Side-chain substitutions in a minibinder directed at calmodulin

The target was calmodulin-1 from Anaeramoeba flamelloides, a member of the EF-hand family of calcium sensors. Its site lay mainly in the C-terminal lobe, where the helices presented a hydrophobic surface bordered by polar and acidic residues.

Target sequence: MSKKLSKVQILEFENAFKLFDKDGNGQIDRKELQIVLKSLGQNPTENQLKQMIDTVDQDGDGQIDFQEFLNLMKSKVSEEDNEQTIREVFDIFDRDGDGFITAIELSHLMSSLGQKMTENEINWMISAIDTSGEGKVSFEDFKKVVTEK

The starting design was a helical minibinder of 93 residues that met this site chiefly through its first two helices.

Starting sequence: SKRRRRRTLFAAAAEMVYMKKILDELLKEIGDGELKYEAAEAAKKVQKLFRALFDVEDDDEFDELIEEFEERLEEIYEILEKIEEEIEERKNQ

Here is the predicted structure of the unmutated complex.
């Protein structure tokens, strides 16, 4: 799945950044960053804020330029979207809501997509990702395989 | 490796399931039209490529097909984005 910021999101973030860049020098400090993040619906703790700044503040001057801010927001948006998307897809497979994807559930879903797969083909796919050896896929197994590239 | 290919196939299956979910939801709202036809044709290409991925035995050919699969999947998401825009425009009318 794409991890790109949309053009609308970039414009929204740029407008928020400019609103708090009171000096117009293209940079905001830690205090201003906290305010910008809260205006965008984030509620970081002081420790989280420090870690965010340490991650992107390569100069160590406590100032964040717009590009550094975008990289921070891109990472946060991508991480949240990935987890939600992964959960949504897992829930499609896990029709009973028991926390596992079975061979029957996978076979049924593939058939609905027009894929005629043999029992051996289904089990072969599951065996490659099933760490428990129980013939079913946990959420953690699923998350690991779909986040590998 | 054969284990890597099997894991890649499962990930591709998961992507197809997600694509199908979004497609079905959006097609219920937009109804018949050119975008529905475009999405259906694009989805057929992805489904055909998935079967080819499963059947191919050569690792280099597999890697080429997975790149094509990902490109066709991206095309579907572009069509889905147009459908979302069309639905949103109708709500503003």
């Amino acid at each position: 799945m794409s991890k790109k910021l949309s053009k609308v999101q970039i414009l929204e973030f740029e407008n928020a950044f400019k609103l708090f860049d009171k000096d117009g020098n293209g940079q905001i400090d830690r205090k201003e960053l906290q305010i910008v993040l809260k205006s965008l619906g984030q509620n970081p703790t002081e420790n989280q804020l420090k870690q965010m700044i340490d991650t992107v503040d390569q100069d160590g001057d406590g100032q964040i330029d717009f590009q550094e801010f975008l990289n921070l927001m891109k990472s946060k948006v991508s991480e949240e979207d990935n987890e939600q998307t992964i959960r949504e897809v897992f829930d499609i497979f896990d029709r009973d809501g028991d926390g596992f994807i079975t061979a029957i559930e996978l076979s049924h879903l593939m058939s609905s997509l027009g894929q005629k797969m043999t029992e051996n083909e289904i089990n072969w796919m599951i065996s490659a990702i099933d760490t428990s050896g129980e013939g079913k896929v946990s959420f953690e197994d699923f998350k690991k395989v779909v986040t590998e590239k | 490796s054969k284990r890597r290919r099997r894991r890649t196939l499962f990930a591709a299956a998961a992507e197809m399931v997600y694509m199908k979910k979004i497609l079905d939801e959006l097609l219920k709202e937009i109804g018949d039209g050119e975008l529905k036809y475009e999405a259906a044709e694009a989805a057929k290409k992805v489904q055909k490529l998935f079967r080819a991925l499963f059947d191919v035995e050569d690792d280099d050919e597999f890697d080429e097909l997975i790149e094509e699969f990902e490109e066709r999947l991206e095309e579907i998401y572009e069509i889905l984005e147009k459908i979302e825009e069309e639905i949103e425009e109708r709500k503003n009318q």

No experiments underlie this account; all structures and binding outcomes were computed predictions. Each mutant was compared with the parent sequence, meaning the best design up to that point. Substitutions always refer to the binder, and the residues they touched belong to the target.

The first mutant carried Q47V, in helix 2, where the glutamine had hydrogen-bonded to the backbone of target L113 and, through its own backbone, to Q115. Predicted binding stayed level. Valine lost the bond to L113 but kept the backbone bond and rested against Q115, suggesting that the amide side chain was dispensable. The parent was retained.

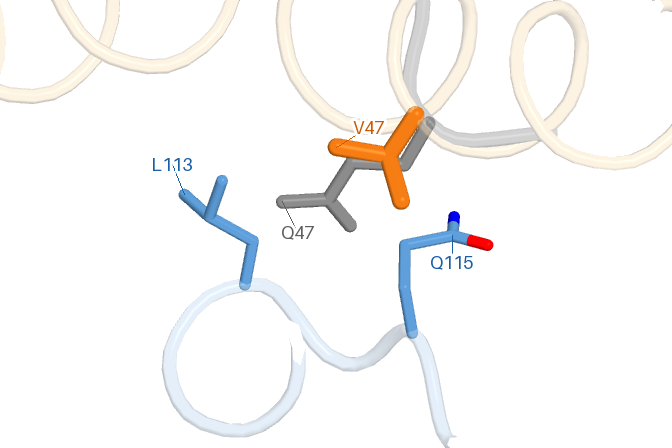
Q47V beside target L113 and Q115, with the old side chain in gray, the new one in orange and target residues in blue. The close-ups each come from a single predicted structure, whose polar contacts are dashed; some don't hold up in repeat predictions, and the text doesn't count them.

The next mutant combined R3K, A14P and Y77W. Binder R3 had bonded to the backbone of A128, A14 had rested on F142, and Y77, in helix 3, had touched M1. The modelled result was a probable loss in affinity. No reliable pose emerged, so contacts could not explain it. Proline may have disrupted helix 1, although its effect was not isolated.

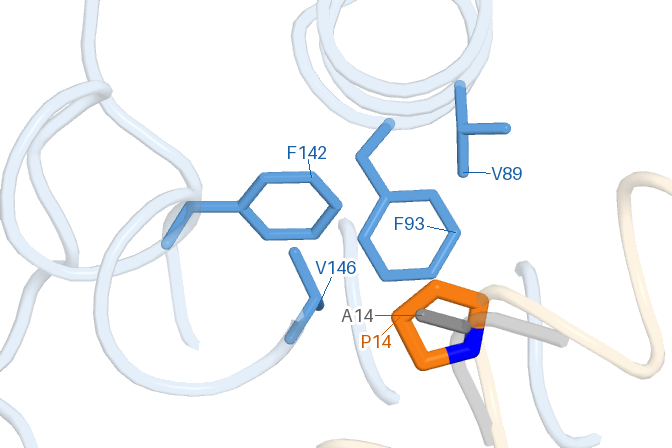
A14P with target V89, F93, F142 and V146.

R6S, F10A and Y18L were made together in helix 1. Binder R6 had contacted W124, S127 and A128; F10 had nestled among L106, M125, I129, F142 and V145; and Y18 had lain against M1, T85 and V89. In their presence, predicted binding appeared diminished. The pose shifted, and although serine bonded to W124, alanine reached only I129 and leucine merely grazed the target. Emptying the hydrophobic pocket was a plausible cause, but the three changes could not be separated.

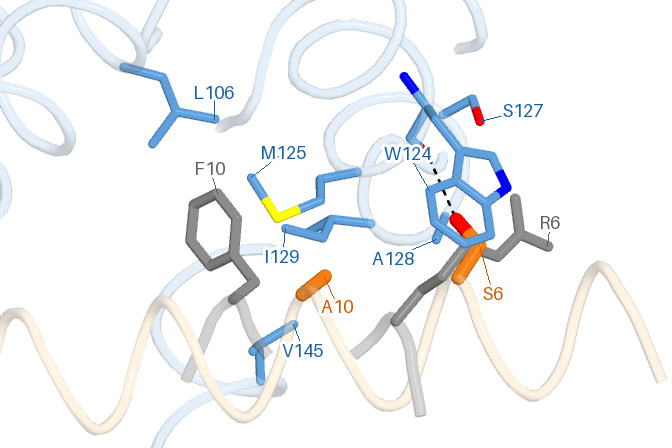
F10A and R6S with target L106, W124, M125, S127, A128, I129 and V145.

F54V replaced a helix 2 phenylalanine that had pressed against target M117, E121 and M125. Modelling suggested that the binder gained greatly in affinity. Valine still touched M117 and E121, while binder L9 now reached M125 and binder R6 released S127 and A128. The ring may have been too bulky for this edge of the site, with a smaller side chain letting the helices settle more comfortably. This mutant became the parent sequence.

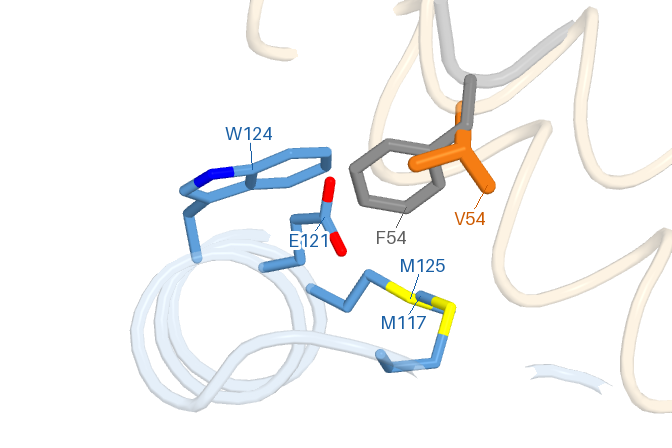
F54V with target M117, E121, W124 and M125.

F50Y added a hydroxyl to the helix 2 ring that lay on target M110 and Q115. Computed binding held steady. Tyrosine kept the same partners, so the hydroxyl seemed to be accommodated without benefit, and it was not carried forward.

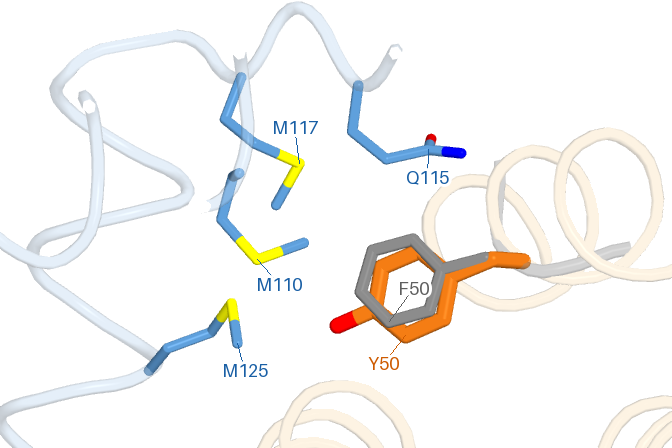
F50Y with target M110, Q115, M117 and M125.

A13V, Y18H and V54I altered residues that had touched, respectively, target M110; M1, T85 and V89; and M117 and E121. The prediction was that they probably made no real difference. Valine additionally reached F93, histidine lost M1, and isoleucine extended to W124. These modest changes in size appeared tolerable, though gains and losses could have cancelled.

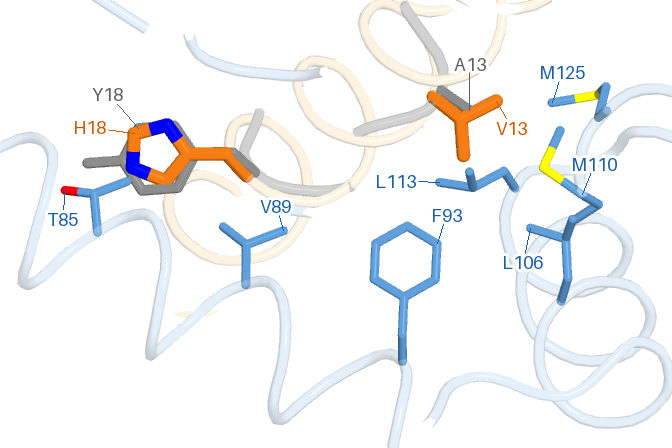
Y18H and A13V with target T85, V89, F93, M110 and L113.

R7M, L9V and F10M were combined in helix 1. Binder R7 had bonded to the backbone of A128, lain along A128, I129 and V145, and formed a salt bridge with E148. Binder L9 had touched W124 and M125, and F10 had filled the hydrophobic pocket. With these substitutions, modelled binding appeared sharply diminished. V9 and M10 preserved most of the nonpolar contacts, whereas M7 made neither the hydrogen bond nor the salt bridge. Losing those bonds, or exchanging a rigid ring for a flexible chain, could have been responsible.

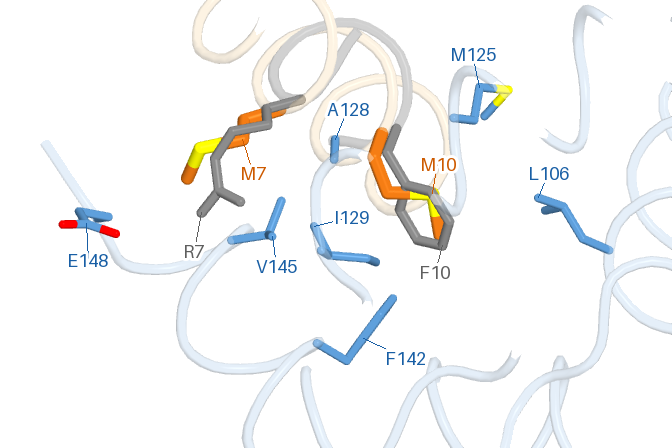
F10M and R7M with target L106, M125, A128, I129, F142, V145 and E148.

A13T enlarged the helix 1 alanine that rested on target M110. Modelling suggested that the binder retained its affinity. Threonine also reached F93, as valine had, implying room for a small branched residue but little reward for it alone. The parent was unchanged.

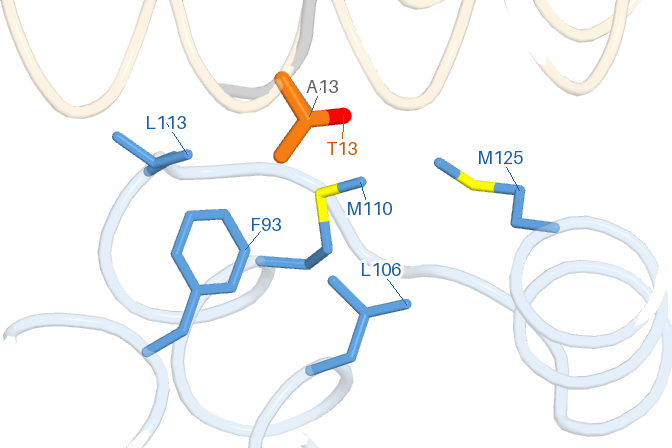
A13T with target F93, L106, M110, L113 and M125.

R7T, Y18F and F50L replaced the arginine linked to target A128 and E148, the tyrosine on M1, T85 and V89, and the phenylalanine on M110 and Q115. Predicted binding dropped steeply. Threonine touched only A128, F18 lost M1, and leucine exchanged M110 for L113. The short, uncharged threonine could not bridge to E148, which perhaps contributed, but the other substitutions had shed contacts too.

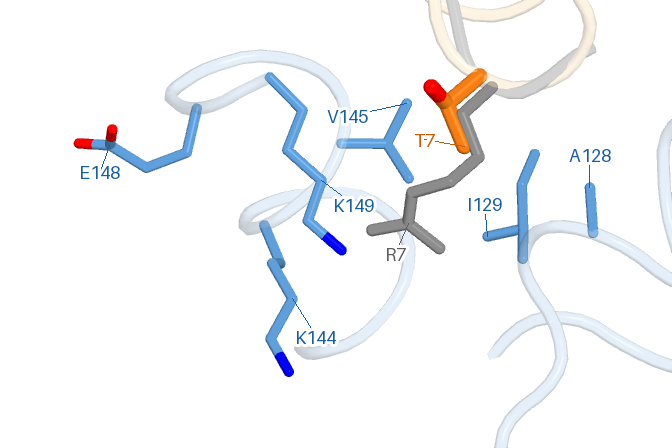
R7T with target A128, I129, K144, V145 and E148.

A40I changed a helix 2 alanine that had no persistent contact with the target. The calculation pointed to no real difference in affinity. Isoleucine likewise stayed clear of the target, so its added hydrophobic surface presumably had nothing to bind.

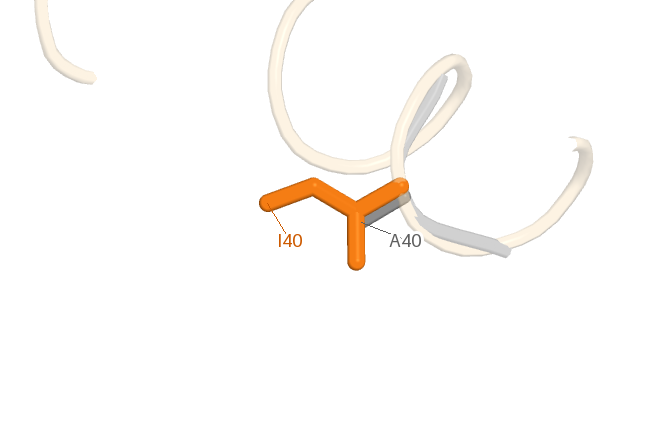
A40I, with the old binder laid onto the new pose and no target residue near enough to draw.

V17R replaced a helix 1 valine seated among target V89, I92, F93 and L109. In its presence, predicted binding appeared weaker. Arginine touched I92, L109 and L113 but gave up V89 and F93. A long, charged side chain probably suited this nonpolar hollow poorly, since it found no acidic partner there.

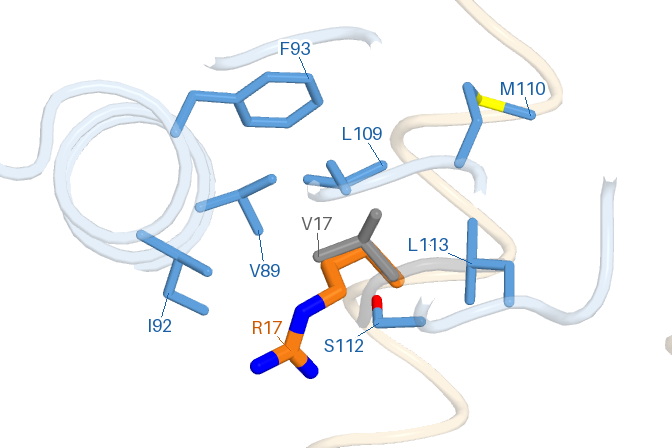
V17R with target V89, I92, F93, L109 and L113.

R6F, A11G and A43M came together. In the parent, binder R6 lay on W124, A11 brushed V145 and V146, and A43 had no lasting target contact. Modelling suggested that affinity was preserved. Phenylalanine spread across E121, W124 and M125, glycine only skimmed V145, and methionine stayed off the interface. Binder L9 meanwhile lost W124 and M125, so the ring may simply have taken over its role. None was adopted at this stage.

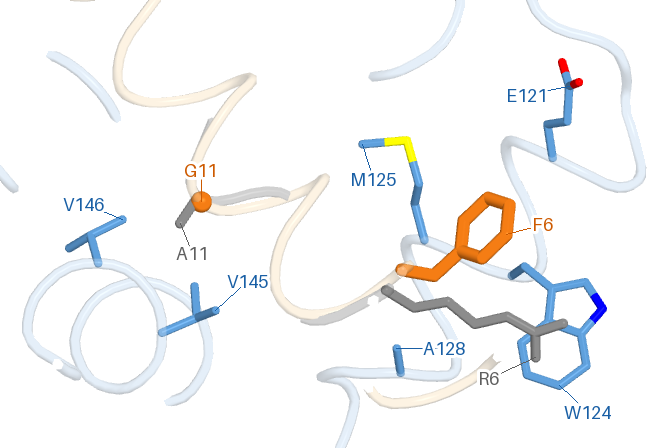
R6F and A11G with target E121, W124, M125, V145 and V146.

R7H, V17I and F50I altered the arginine bonded to target A128 and E148, the valine in the hollow around V89, and the ring over M110 and Q115. Computed binding fell. Histidine touched I129 and V145 without either polar bond, I17 lost V89 and I92 while gaining L113, and I50 kept only Q115. Binder K21 also lost a salt bridge with target E88. The damage could not be assigned to any one substitution.

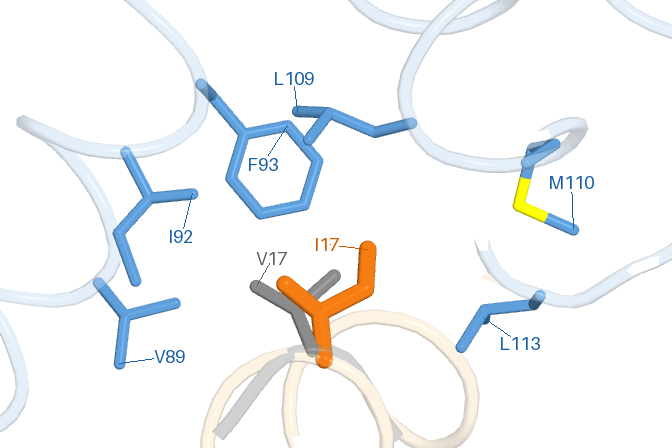
V17I with target V89, I92, F93, L109 and L113.

Q47R replaced the glutamine hydrogen-bonded to target L113 and Q115. The likely effect on affinity, as modelled, was negligible. Like valine, arginine lost the bond to L113 and kept the backbone bond to Q115, again suggesting that this side chain mattered little.

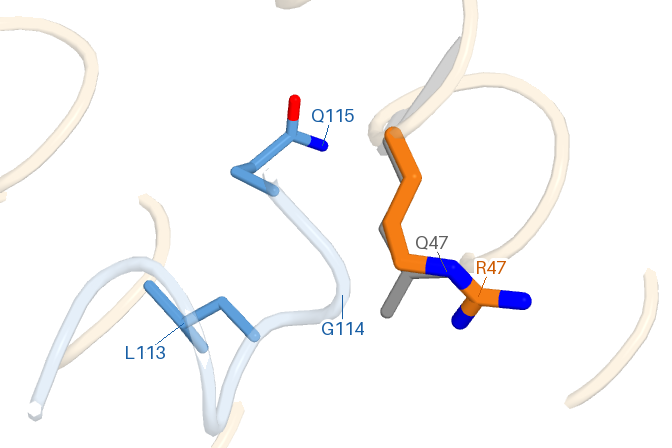
Q47R with target L113, G114 and Q115.

Q47R was then combined with R3G and K20W. Binder Q47 had bonded to L113 and Q115, R3 had only grazed A128 in the parent, and K20 had leaned on L113. With all three, predicted binding appeared reduced. R47 behaved as before, and glycine and tryptophan kept their predecessors' partners, but binder R7 lost its bond to the A128 backbone. Because Q47R alone had been neutral, a loosened helix end or a bulky tryptophan seemed the likelier cause.

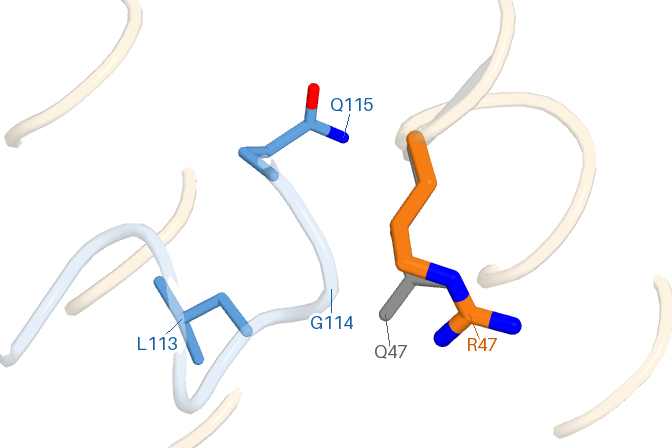
Q47R, from the triple mutant, with target L113, G114 and Q115.

A14F placed a ring in helix 1 where alanine had touched target F142. Modelling suggested that the binder lost much of its affinity. Phenylalanine contacted I86, V89, F142 and V146, so the wider contact did not itself explain the result. The space probably fitted a methyl group and accepted the ring only with strain.

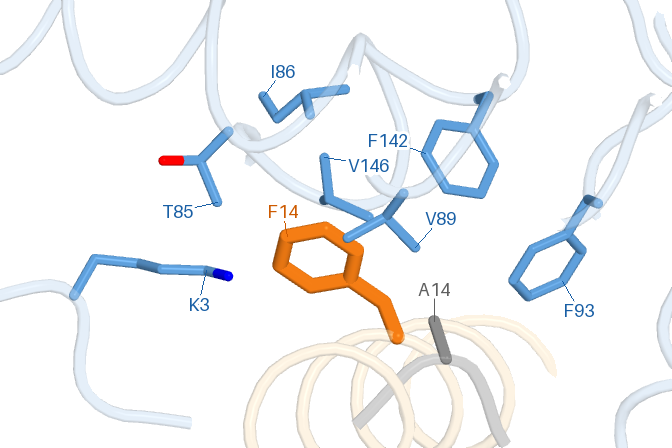
A14F with target T85, I86, V89, F93, F142 and V146.

R7W changed only the arginine that lay along target I129 and V145 and bonded to A128 and E148. Predicted binding dropped markedly. Tryptophan lay against I129, K144 and V145 but formed neither the backbone hydrogen bond nor the salt bridge. Methionine, threonine and histidine had lacked the same bonds, and this single substitution supported the inference that nonpolar contact could not replace them.

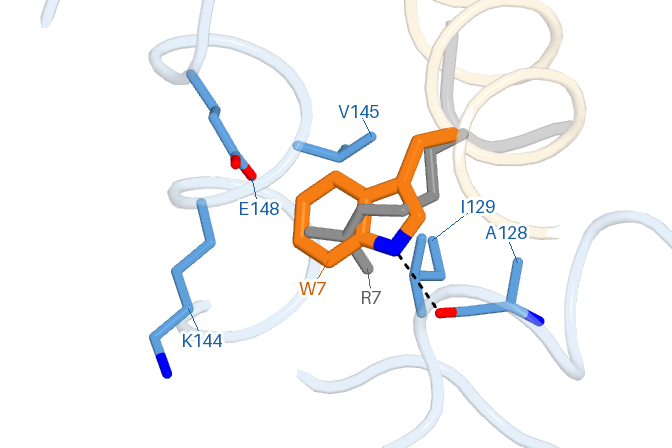
R7W with target A128, I129, K144, V145 and E148.

R6F, A13T and R51S were made together. Binder R6 had rested on W124 and A13 on M110, while R51, in helix 2, had bonded to the backbone of K116 and formed a salt bridge with E121. The prediction was a probable gain in affinity. Phenylalanine covered E121, W124 and M125, threonine touched F93 and M110, and serine traded the arginine's bonds for a hydrogen bond to Q115. Removing R51 may have eased the ring's fit beside E121. However, R6F and A13T had each appeared in neutral mutants and R51S was never tested alone, so only the combination could be credited. It became the parent sequence.

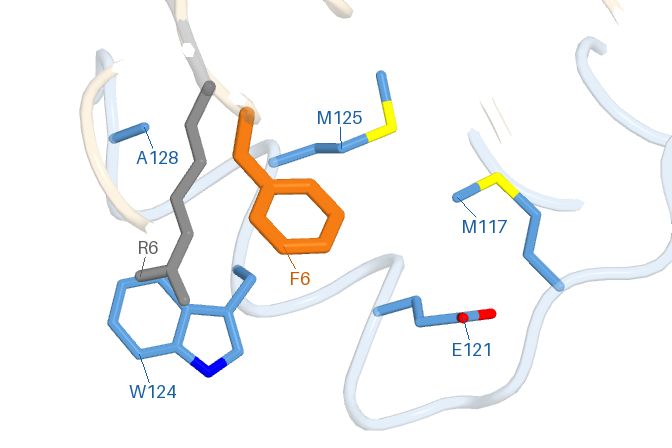
R6F with target M117, E121, W124, M125 and A128.

This was the best design overall. It carried R6F, A13T, R51S and F54V, had a confidently modelled interface, and was predicted to bind far better than the starting design.

Final sequence: SKRRRFRTLFAATAEMVYMKKILDELLKEIGDGELKYEAAEAAKKVQKLFSALVDVEDDDEFDELIEEFEERLEEIYEILEKIEEEIEERKNQ

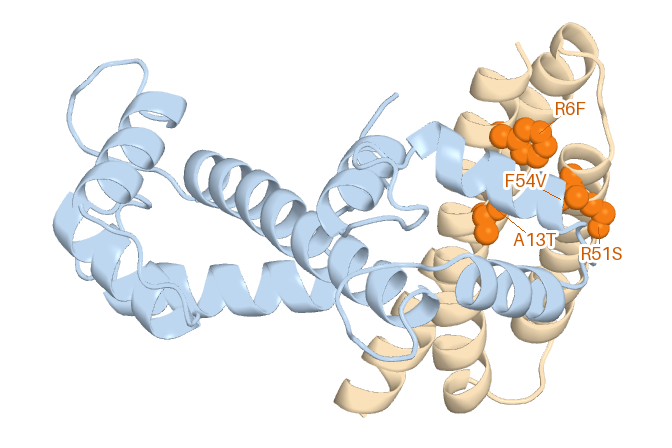
The final complex, with the target in pale blue, the binder in pale orange and side chains that differ from the start as orange spheres.

Taken together, the predictions favored a helix that matched the target's hydrophobic surface in shape and was secured by polar bonds at its rim. On the binder, that meant arginine at position 7 to reach target A128 and E148, alanine at 14 against F142, and a compact nonpolar residue at 17 among V89, I92, F93 and L109. Phenylalanine at 10 filled the pocket formed by L106, M125, I129 and F142, although it was never varied alone. In helix 2, the predictions favored valine over phenylalanine at 54 and accepted either phenylalanine or tyrosine at 50. Phenylalanine at 6, threonine at 13 and serine at 51 were favored as a set, while positions 40 and 47 were permissive. The changes to avoid were replacing R7, putting a charge at 17, adding a ring at 14 or 54 and, less certainly, placing proline within helix 1.